Mutations in a minibinder against adenylyl-sulfate kinase

A tryptophan stands out from one helix of this site on adenylyl-sulfate kinase, beside a second helix bearing leucines, histidines and basic residues. Facing them is a 63-residue helical minibinder. All structures and effects on binding here are computed predictions, with nothing measured.

Target sequence: MGRSAGFILWLTGLSGAGKSTLSRALRAHLASSMPVEVLDGDEVRTWLSRGLGFTREDREENVRRIGHVARLLAKHGVGVIAAAISPYASSRAEVRRLAEEAGIPFVEIYVQAPLDVLIARDVKGLYKKALAGELAHFTGVSDPYEAPDAPDVTVHSDVDTVEAGLWRVLETLRKRGLLDAAAAA

Starting binder sequence: SRERIEARFRDRPKLLEVFLILARLASDENLAEELRDFGRRFGGVYPELVEDFLEYAREKRRQ

The predicted pose of the binder on its target:
């Protein structure tokens, strides 16, 4: 076994919880030692998932599409960072199952912050609009989020610095043997 | 064939980027199978496009 196999890091959590910030930090750390790609749930809606909305069915399909591309890349040695709200536990379980059946390591990362903290932060004004009824299908307000029962890593973005969250994820990867000597250095 | 590939992916440049990443990492046979599999699931990859893309990918690797 010469080249390390790829893997999938799946970041789940509410809007504004810090998935994109953690994704960028993970990419920055890993990219010097392996190919890395980020599949961002909002960004993929501009190409892979064009035409999908925010109903349950559409969110489930978006997660399936992200999972498919993630497995395709990871099969060929890419470290994939998928960052999507992915609110339904059954959808996340399906992606994990398919990855594990293909022999691809799957790490579920729950990026968690209390809803009241997220509402107070409201970086893009979306929580204010959702609470006013101006946005339909907003996860955590009008639509459910099913928190992971047993995530592989939890990052508490309300109290953790980005650096602390990054190192918590990397420690989990090291413990699972997913960082080779170059990446660990 | 370059013009055809770039025209085909004009409105989905990120998808082209994904396939070019695969082209650097996979054999031609594996790349062809991945393209066919993607087409079966999501559409938009016809058999003649696969051969055109392999040629395009080989040209890009030489640059």

The binder meets the target mainly through its second and third helices. Mutations are always in the binder. Each variant is built from and compared with the working design, the best so far, which is initially the starting sequence.

1. Problem: Does R41I affect how the binder binds the target? Solution: It seems to: predicted binding weakens. On helix 3, isoleucine rests against target H68 as arginine does, but binder D11 and K14 lose their salt bridges to target R50 and E43, and binder D37 loses its hydrogen bond to target H68. The shorter, branched side chain may shift how the binder sits.

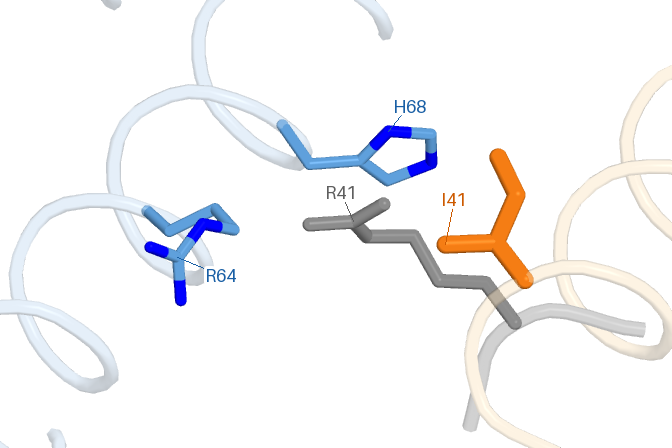
R41I beside target R64 and H68, with the old side chain gray, the new one orange and target residues blue. Dashes in these pictures mark polar contacts in a single prediction; some don't hold up in repeat predictions, and the text doesn't count them.

2. Problem: Could L22E+R41H weaken the interaction with the target? Solution: Yes, it is predicted to weaken it greatly. Binder L22, on helix 2, nestles among target L72, L73 and H76, while binder R41 meets target H68. The variant cannot be placed reliably. Burying a charge among leucines is probably costly, though neither mutation is tested alone.

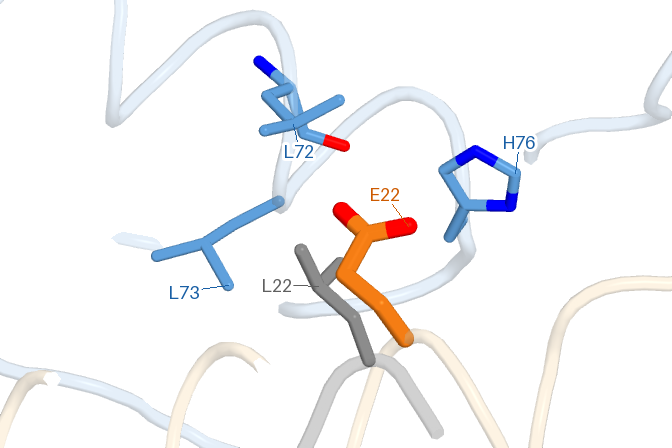
L22E with target L72, L73 and H76.

3. Problem: Any binding benefit from L22F? Solution: No predicted benefit, no harm. Phenylalanine keeps target L72 and H76 but gives up L73. Elsewhere, binder R12 and F42 gain contacts while D11, K14 and D37 lose polar ones. The patch appears to tolerate a larger hydrophobic group, but the working design keeps leucine.

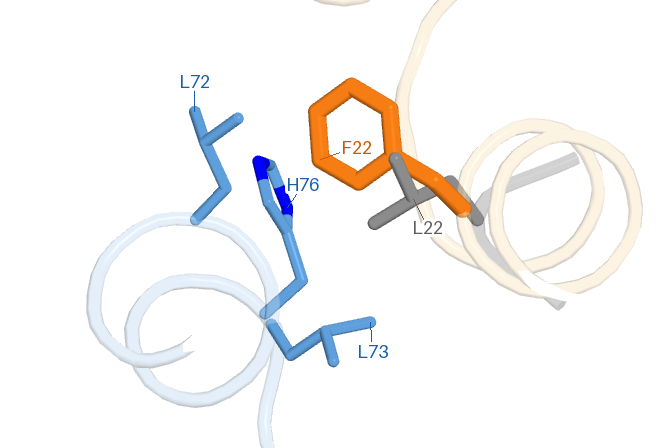
L22F with target L72, L73 and H76.

4. Problem: Does K14L+L15F affect binding? Solution: It seems to: modelled binding weakens sharply. Both original helix 2 residues lie against target W47, and the lysine also forms a salt bridge with target E43. No dependable arrangement emerges for the variant. Losing the charge, crowding the tryptophan or both could be responsible.

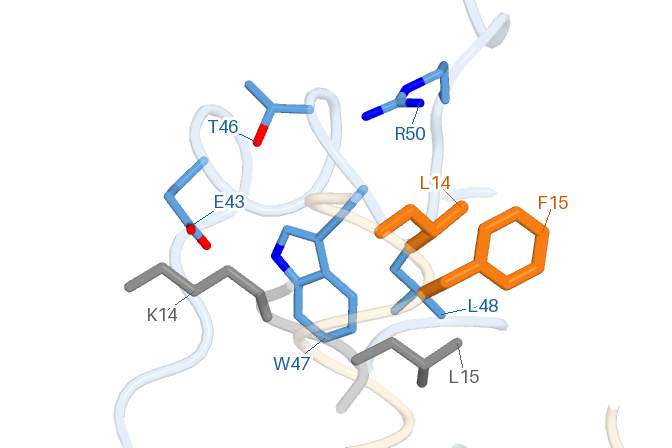
K14L+L15F laid onto the working design's pose, near target E43, W47 and R50.

5. Problem: Could L22F+E34R weaken the interaction? Solution: Yes, a large loss is expected. Binder E34, on helix 3, touches target L72, pairs with K75 and hydrogen-bonds to H76. The variant's placement is uncertain. Since L22F alone changes little, suspicion falls on E34R, which would put a positive charge next to the target's lysine.

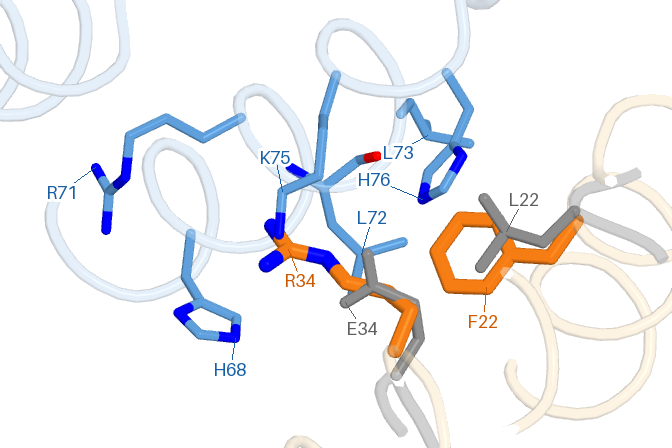
L22F+E34R laid onto the working design's pose, near target L72, K75 and H76.

6. Problem: Any binding benefit from L15I? Solution: None. It is a predicted liability. Isoleucine still touches target W47, while binder V18 gains target L73 and binder D37 loses its hydrogen bond. These contacts do not clearly explain the loss, though branching next to the backbone generally suits a helix less well.

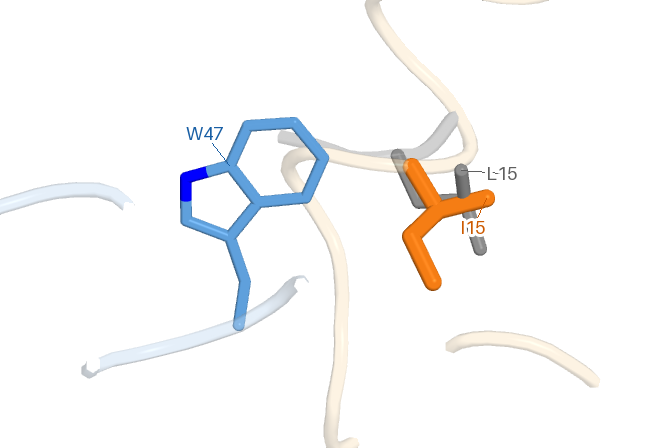
L15I with target W47.

7. Problem: Does F38R change how the binder holds the target? Solution: It seems to: computed binding is much weaker. Binder F38 extends from helix 3 to target L48, and with arginine there the complex has no trustworthy geometry. A charged group probably pays heavily for shedding water in such nonpolar surroundings.

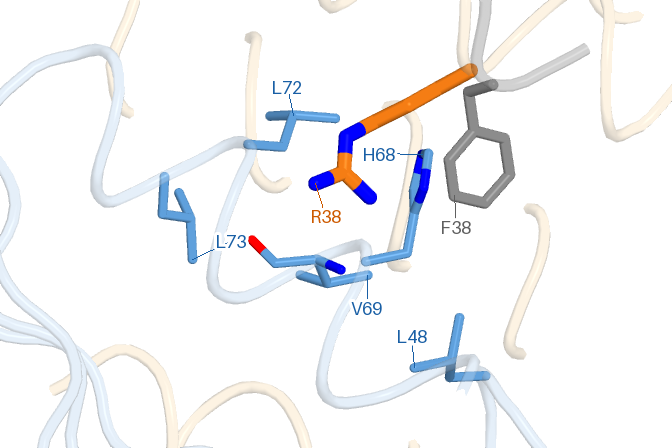
F38R laid onto the working design's pose, near target L48, H68, V69 and L72.

8. Problem: Could L22R+L25R weaken the interaction? Solution: Yes, the prediction is far weaker binding. On helix 2, L22 covers target L72, L73 and H76, and L25 touches target P35. Where the arginines would sit is unresolved. Charge at position 22 again accompanies a large loss, but the two mutations' shares cannot be separated.

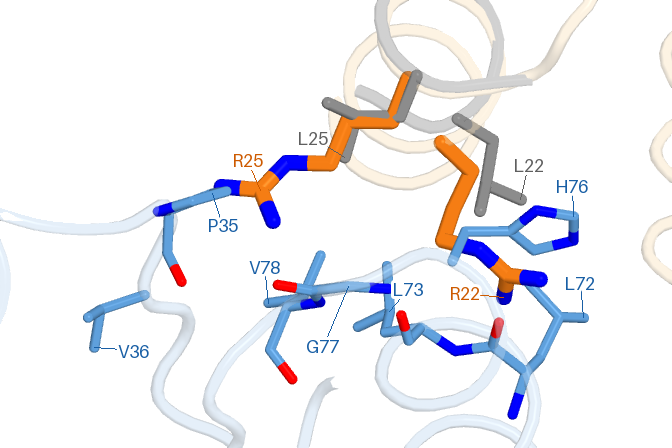
L22R+L25R laid onto the working design's pose, near target P35, L72, L73 and H76.

9. Problem: Any binding benefit from R41L? Solution: None. Binding is expected to suffer. Arginine leans on target H68, whereas the leucine variant finds no well-defined position. With isoleucine also unfavorable, branching alone is an unlikely explanation, and arginine's reach or charge may be what matters.

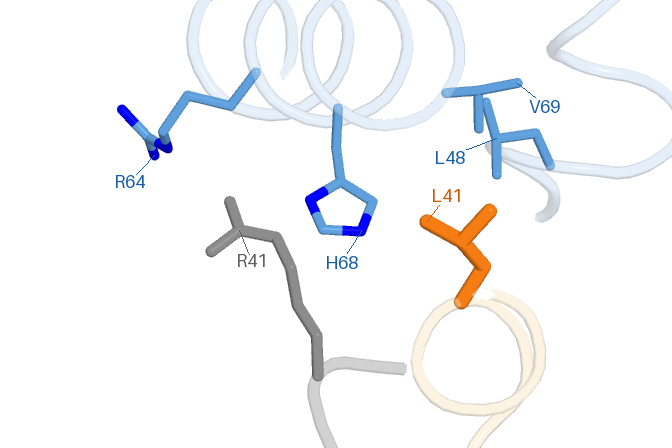
R41L laid onto the working design's pose, near target L48, R64, H68 and V69.

10. Problem: Does E34K+D37S affect binding? Solution: It seems to: predicted binding falls steeply. The mutations remove two acids from helix 3: E34, which engages target K75 and H76, and D37, which hydrogen-bonds to target H68. The new contacts cannot be read reliably. Charge reversal at position 34 is a plausible cause, as in variant 5, but D37S may contribute.

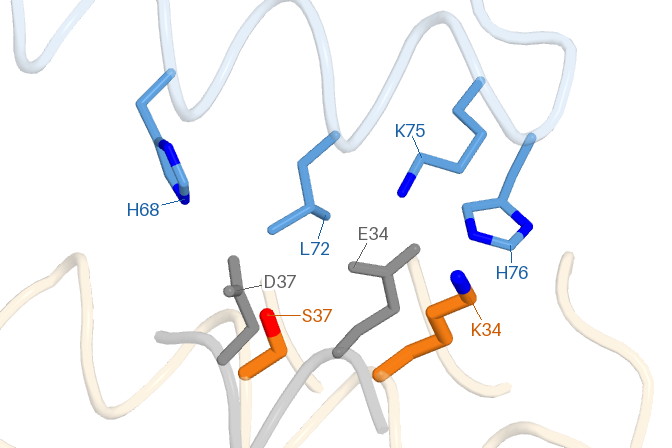
E34K+D37S laid onto the working design's pose, near target H68, L72, K75 and H76.

11. Problem: Could D11Y weaken the interaction? Solution: Yes, it likely does, according to the prediction. Binder D11, in a loop, holds target R50 through a salt bridge and a backbone hydrogen bond. The tyrosine variant's fit is unclear, but a neutral ring cannot supply the charge pairing, which may explain the loss.

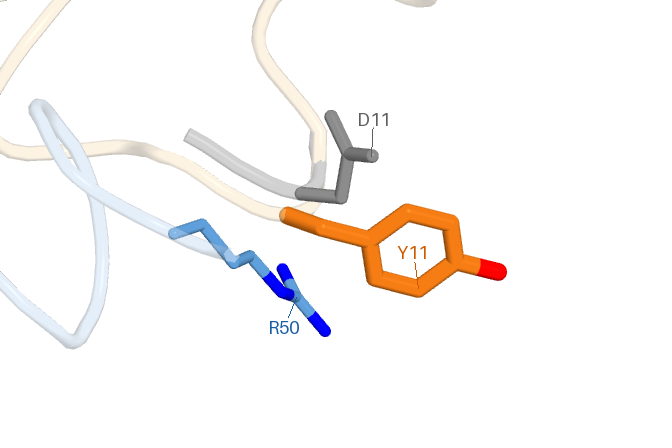
D11Y with target R50.

12. Problem: Any binding benefit from K14M+D37H? Solution: None. It is a major predicted liability. Binder K14 contacts target W47 and E43, binder D37 bonds to target H68, and the variant yields no convincing complex. Methionine cannot form lysine's salt bridge, and histidine may not reproduce aspartate's hydrogen bond, so either could matter.

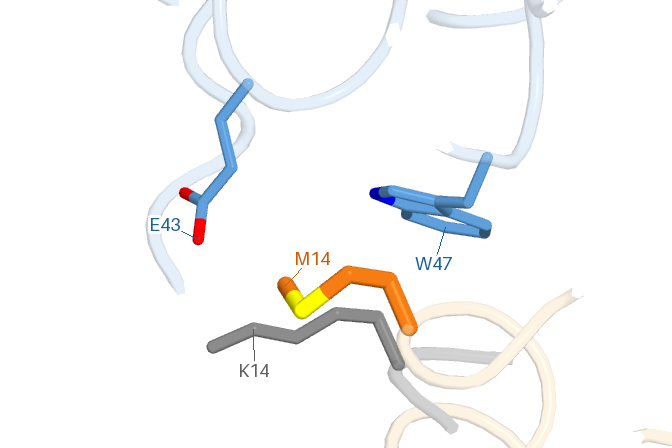
K14M with target E43 and W47.

13. Problem: Does A26L affect binding? Solution: It doesn't appear to in the prediction. Either residue at this loop position touches target H76. Binder V18 and F42 gain nonpolar contacts, binder K14 switches from target E43 to E37, and binder D37 loses its hydrogen bond. These shifts may offset one another, and alanine stays.

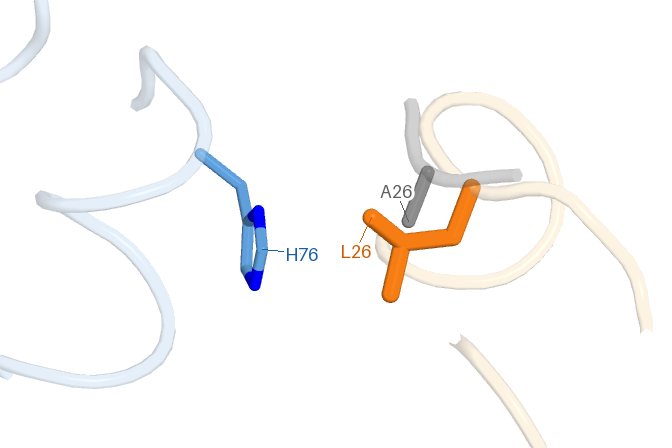
A26L with target H76.

14. Problem: Could N30E weaken the interaction? Solution: Unlikely; it is predicted to strengthen it greatly. Glutamate, early in helix 3, lies against target H76 just as asparagine does. Binder I21 gains target L73, while binder L22 loses target H76 and binder D37 loses its hydrogen bond. These contacts do not explain so large a gain. Attraction to the region around target K75 may help, although no new salt bridge appears. N30E joins the working design.

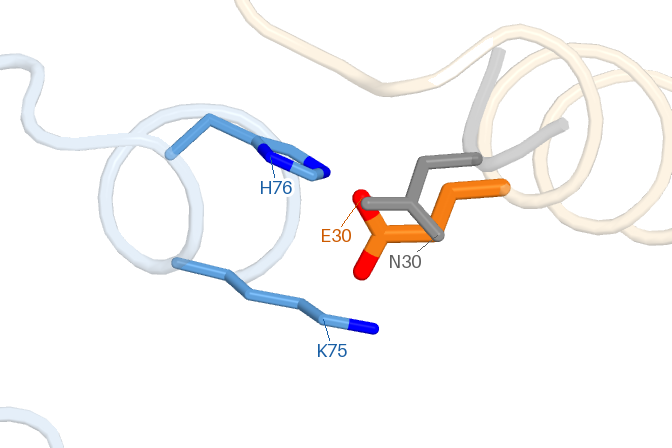
N30E with target K75 and H76.

15. Problem: Any binding benefit from L25R+D28M? Solution: Yes, a predicted benefit. In the working design, L25 now touches target H76. Arginine keeps that contact and adds a hydrogen bond to the histidine's backbone, and binder L22 regains the same histidine. Position 28, on helix 3, makes no lasting contact before or after. The new bond is a plausible cause, but neither mutation is isolated. Both are carried forward.

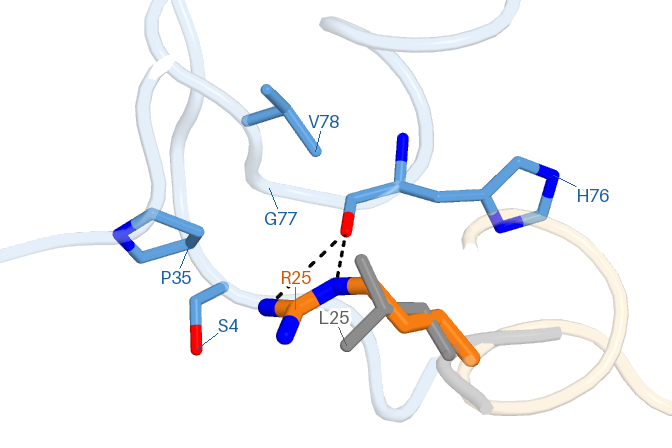
L25R with target P35, H76, G77 and V78.

16. Problem: Does F38M affect how the binder binds? Solution: It seems to: modelled binding improves. Phenylalanine contacts target L48, whereas methionine settles against target H68. Binder R12 gains a hydrogen bond to the backbone of target W47, and binder R25 reaches target P35 and V78. A flexible side chain that, unlike arginine, stays nonpolar may let the surfaces fit more closely. The working design takes up F38M.

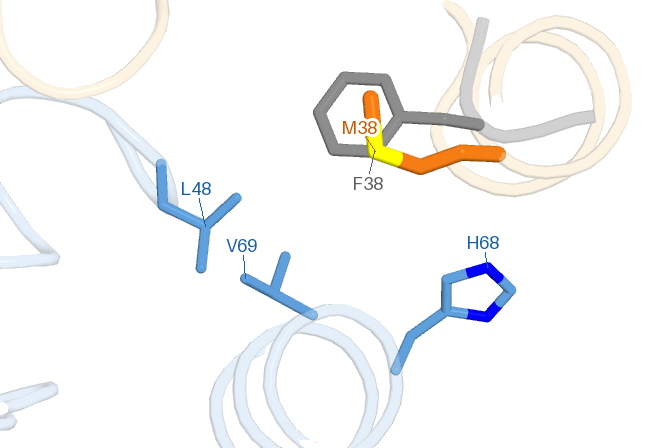
F38M with target L48, H68 and V69.

17. Problem: Could F42Y weaken the interaction? Solution: Yes, weaker binding is expected. Binder F42, on helix 3, sits among target L48, R65, H68 and V69. Tyrosine adds a hydrogen bond to target H68 but loses V69. Binder R12 also lets go of target W47, and binder R25 of target V78. Accommodating the hydroxyl seems to cost more than its bond returns.

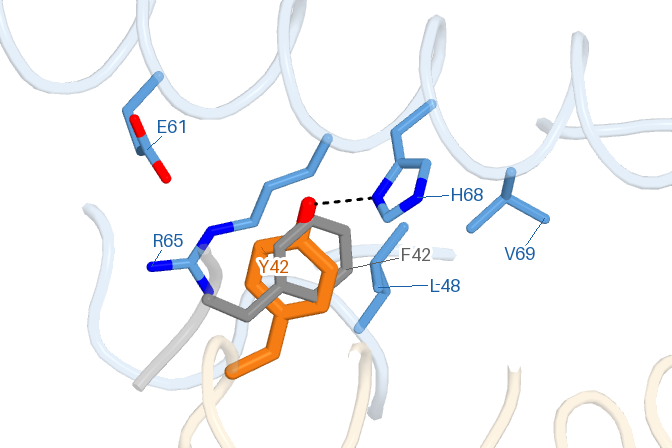
F42Y with target L48, R65, H68 and V69.

18. Problem: Any binding benefit from L15I+L22M? Solution: None. It is computed to be a severe liability. Position 15 still meets target W47, but methionine at 22 keeps only target L72 and loses L73, while binder R25 slips off target V78. L15I alone is unfavorable in the starting design, and thinner coverage of the target's leucines may add to that cost.

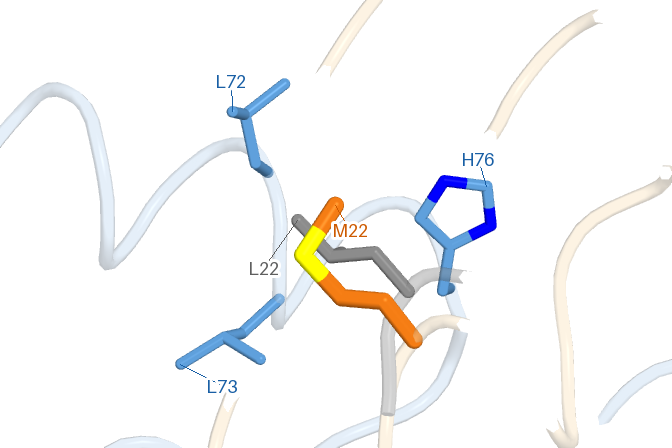
L22M with target L72, L73 and H76.

The best design overall is variant 16, which carries L25R+D28M+N30E+F38M and is predicted to bind far better than the start, with a confidently modelled interface.

Final binder sequence: SRERIEARFRDRPKLLEVFLILARRASMEELAEELRDMGRRFGGVYPELVEDFLEYAREKRRQ

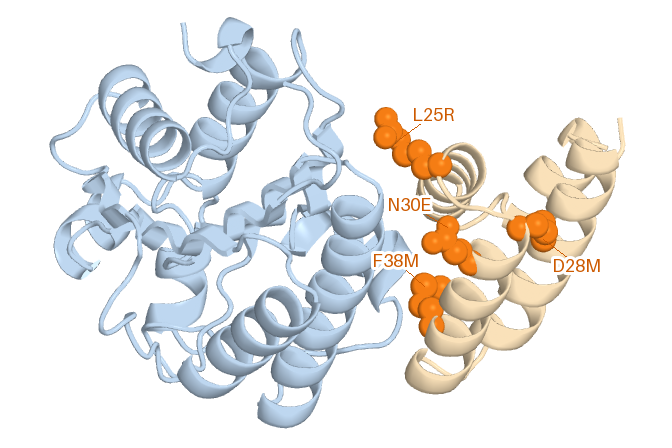
The whole final complex, with the target pale blue, the binder pale orange and side chains that differ from the start as orange spheres.

The predictions favor a nonpolar center bordered by well-matched polar groups. Binder K14, L15 and V18 cover target W47, with leucine preferred to isoleucine at 15, while binder R12 and Y46 hydrogen-bond to the tryptophan's backbone. Binder V18, I21 and L22 cover the patch formed by target L72 and L73, and position 22 accepts leucine or phenylalanine. Near target H68, the preferred binder residues are methionine at 38, arginine at 41 and phenylalanine at 42.

At the border, the predictions favor aspartate at binder position 11 for target R50, and glutamates at 30 and 34 near target K75 and H76. Lysine at 14 can pair with target E37 or E43, and arginine at 25 can reach the backbone of target H76, although both positions are varied only alongside other mutations.

They argue against arginine at 38, leucine or isoleucine at 41, and tyrosine at 11 or 42. On the evidence of paired mutations, charge at 22 and positive charge at 34 are also best avoided. An added hydrogen bond does not guarantee better predicted binding if nearby packing is lost in making it.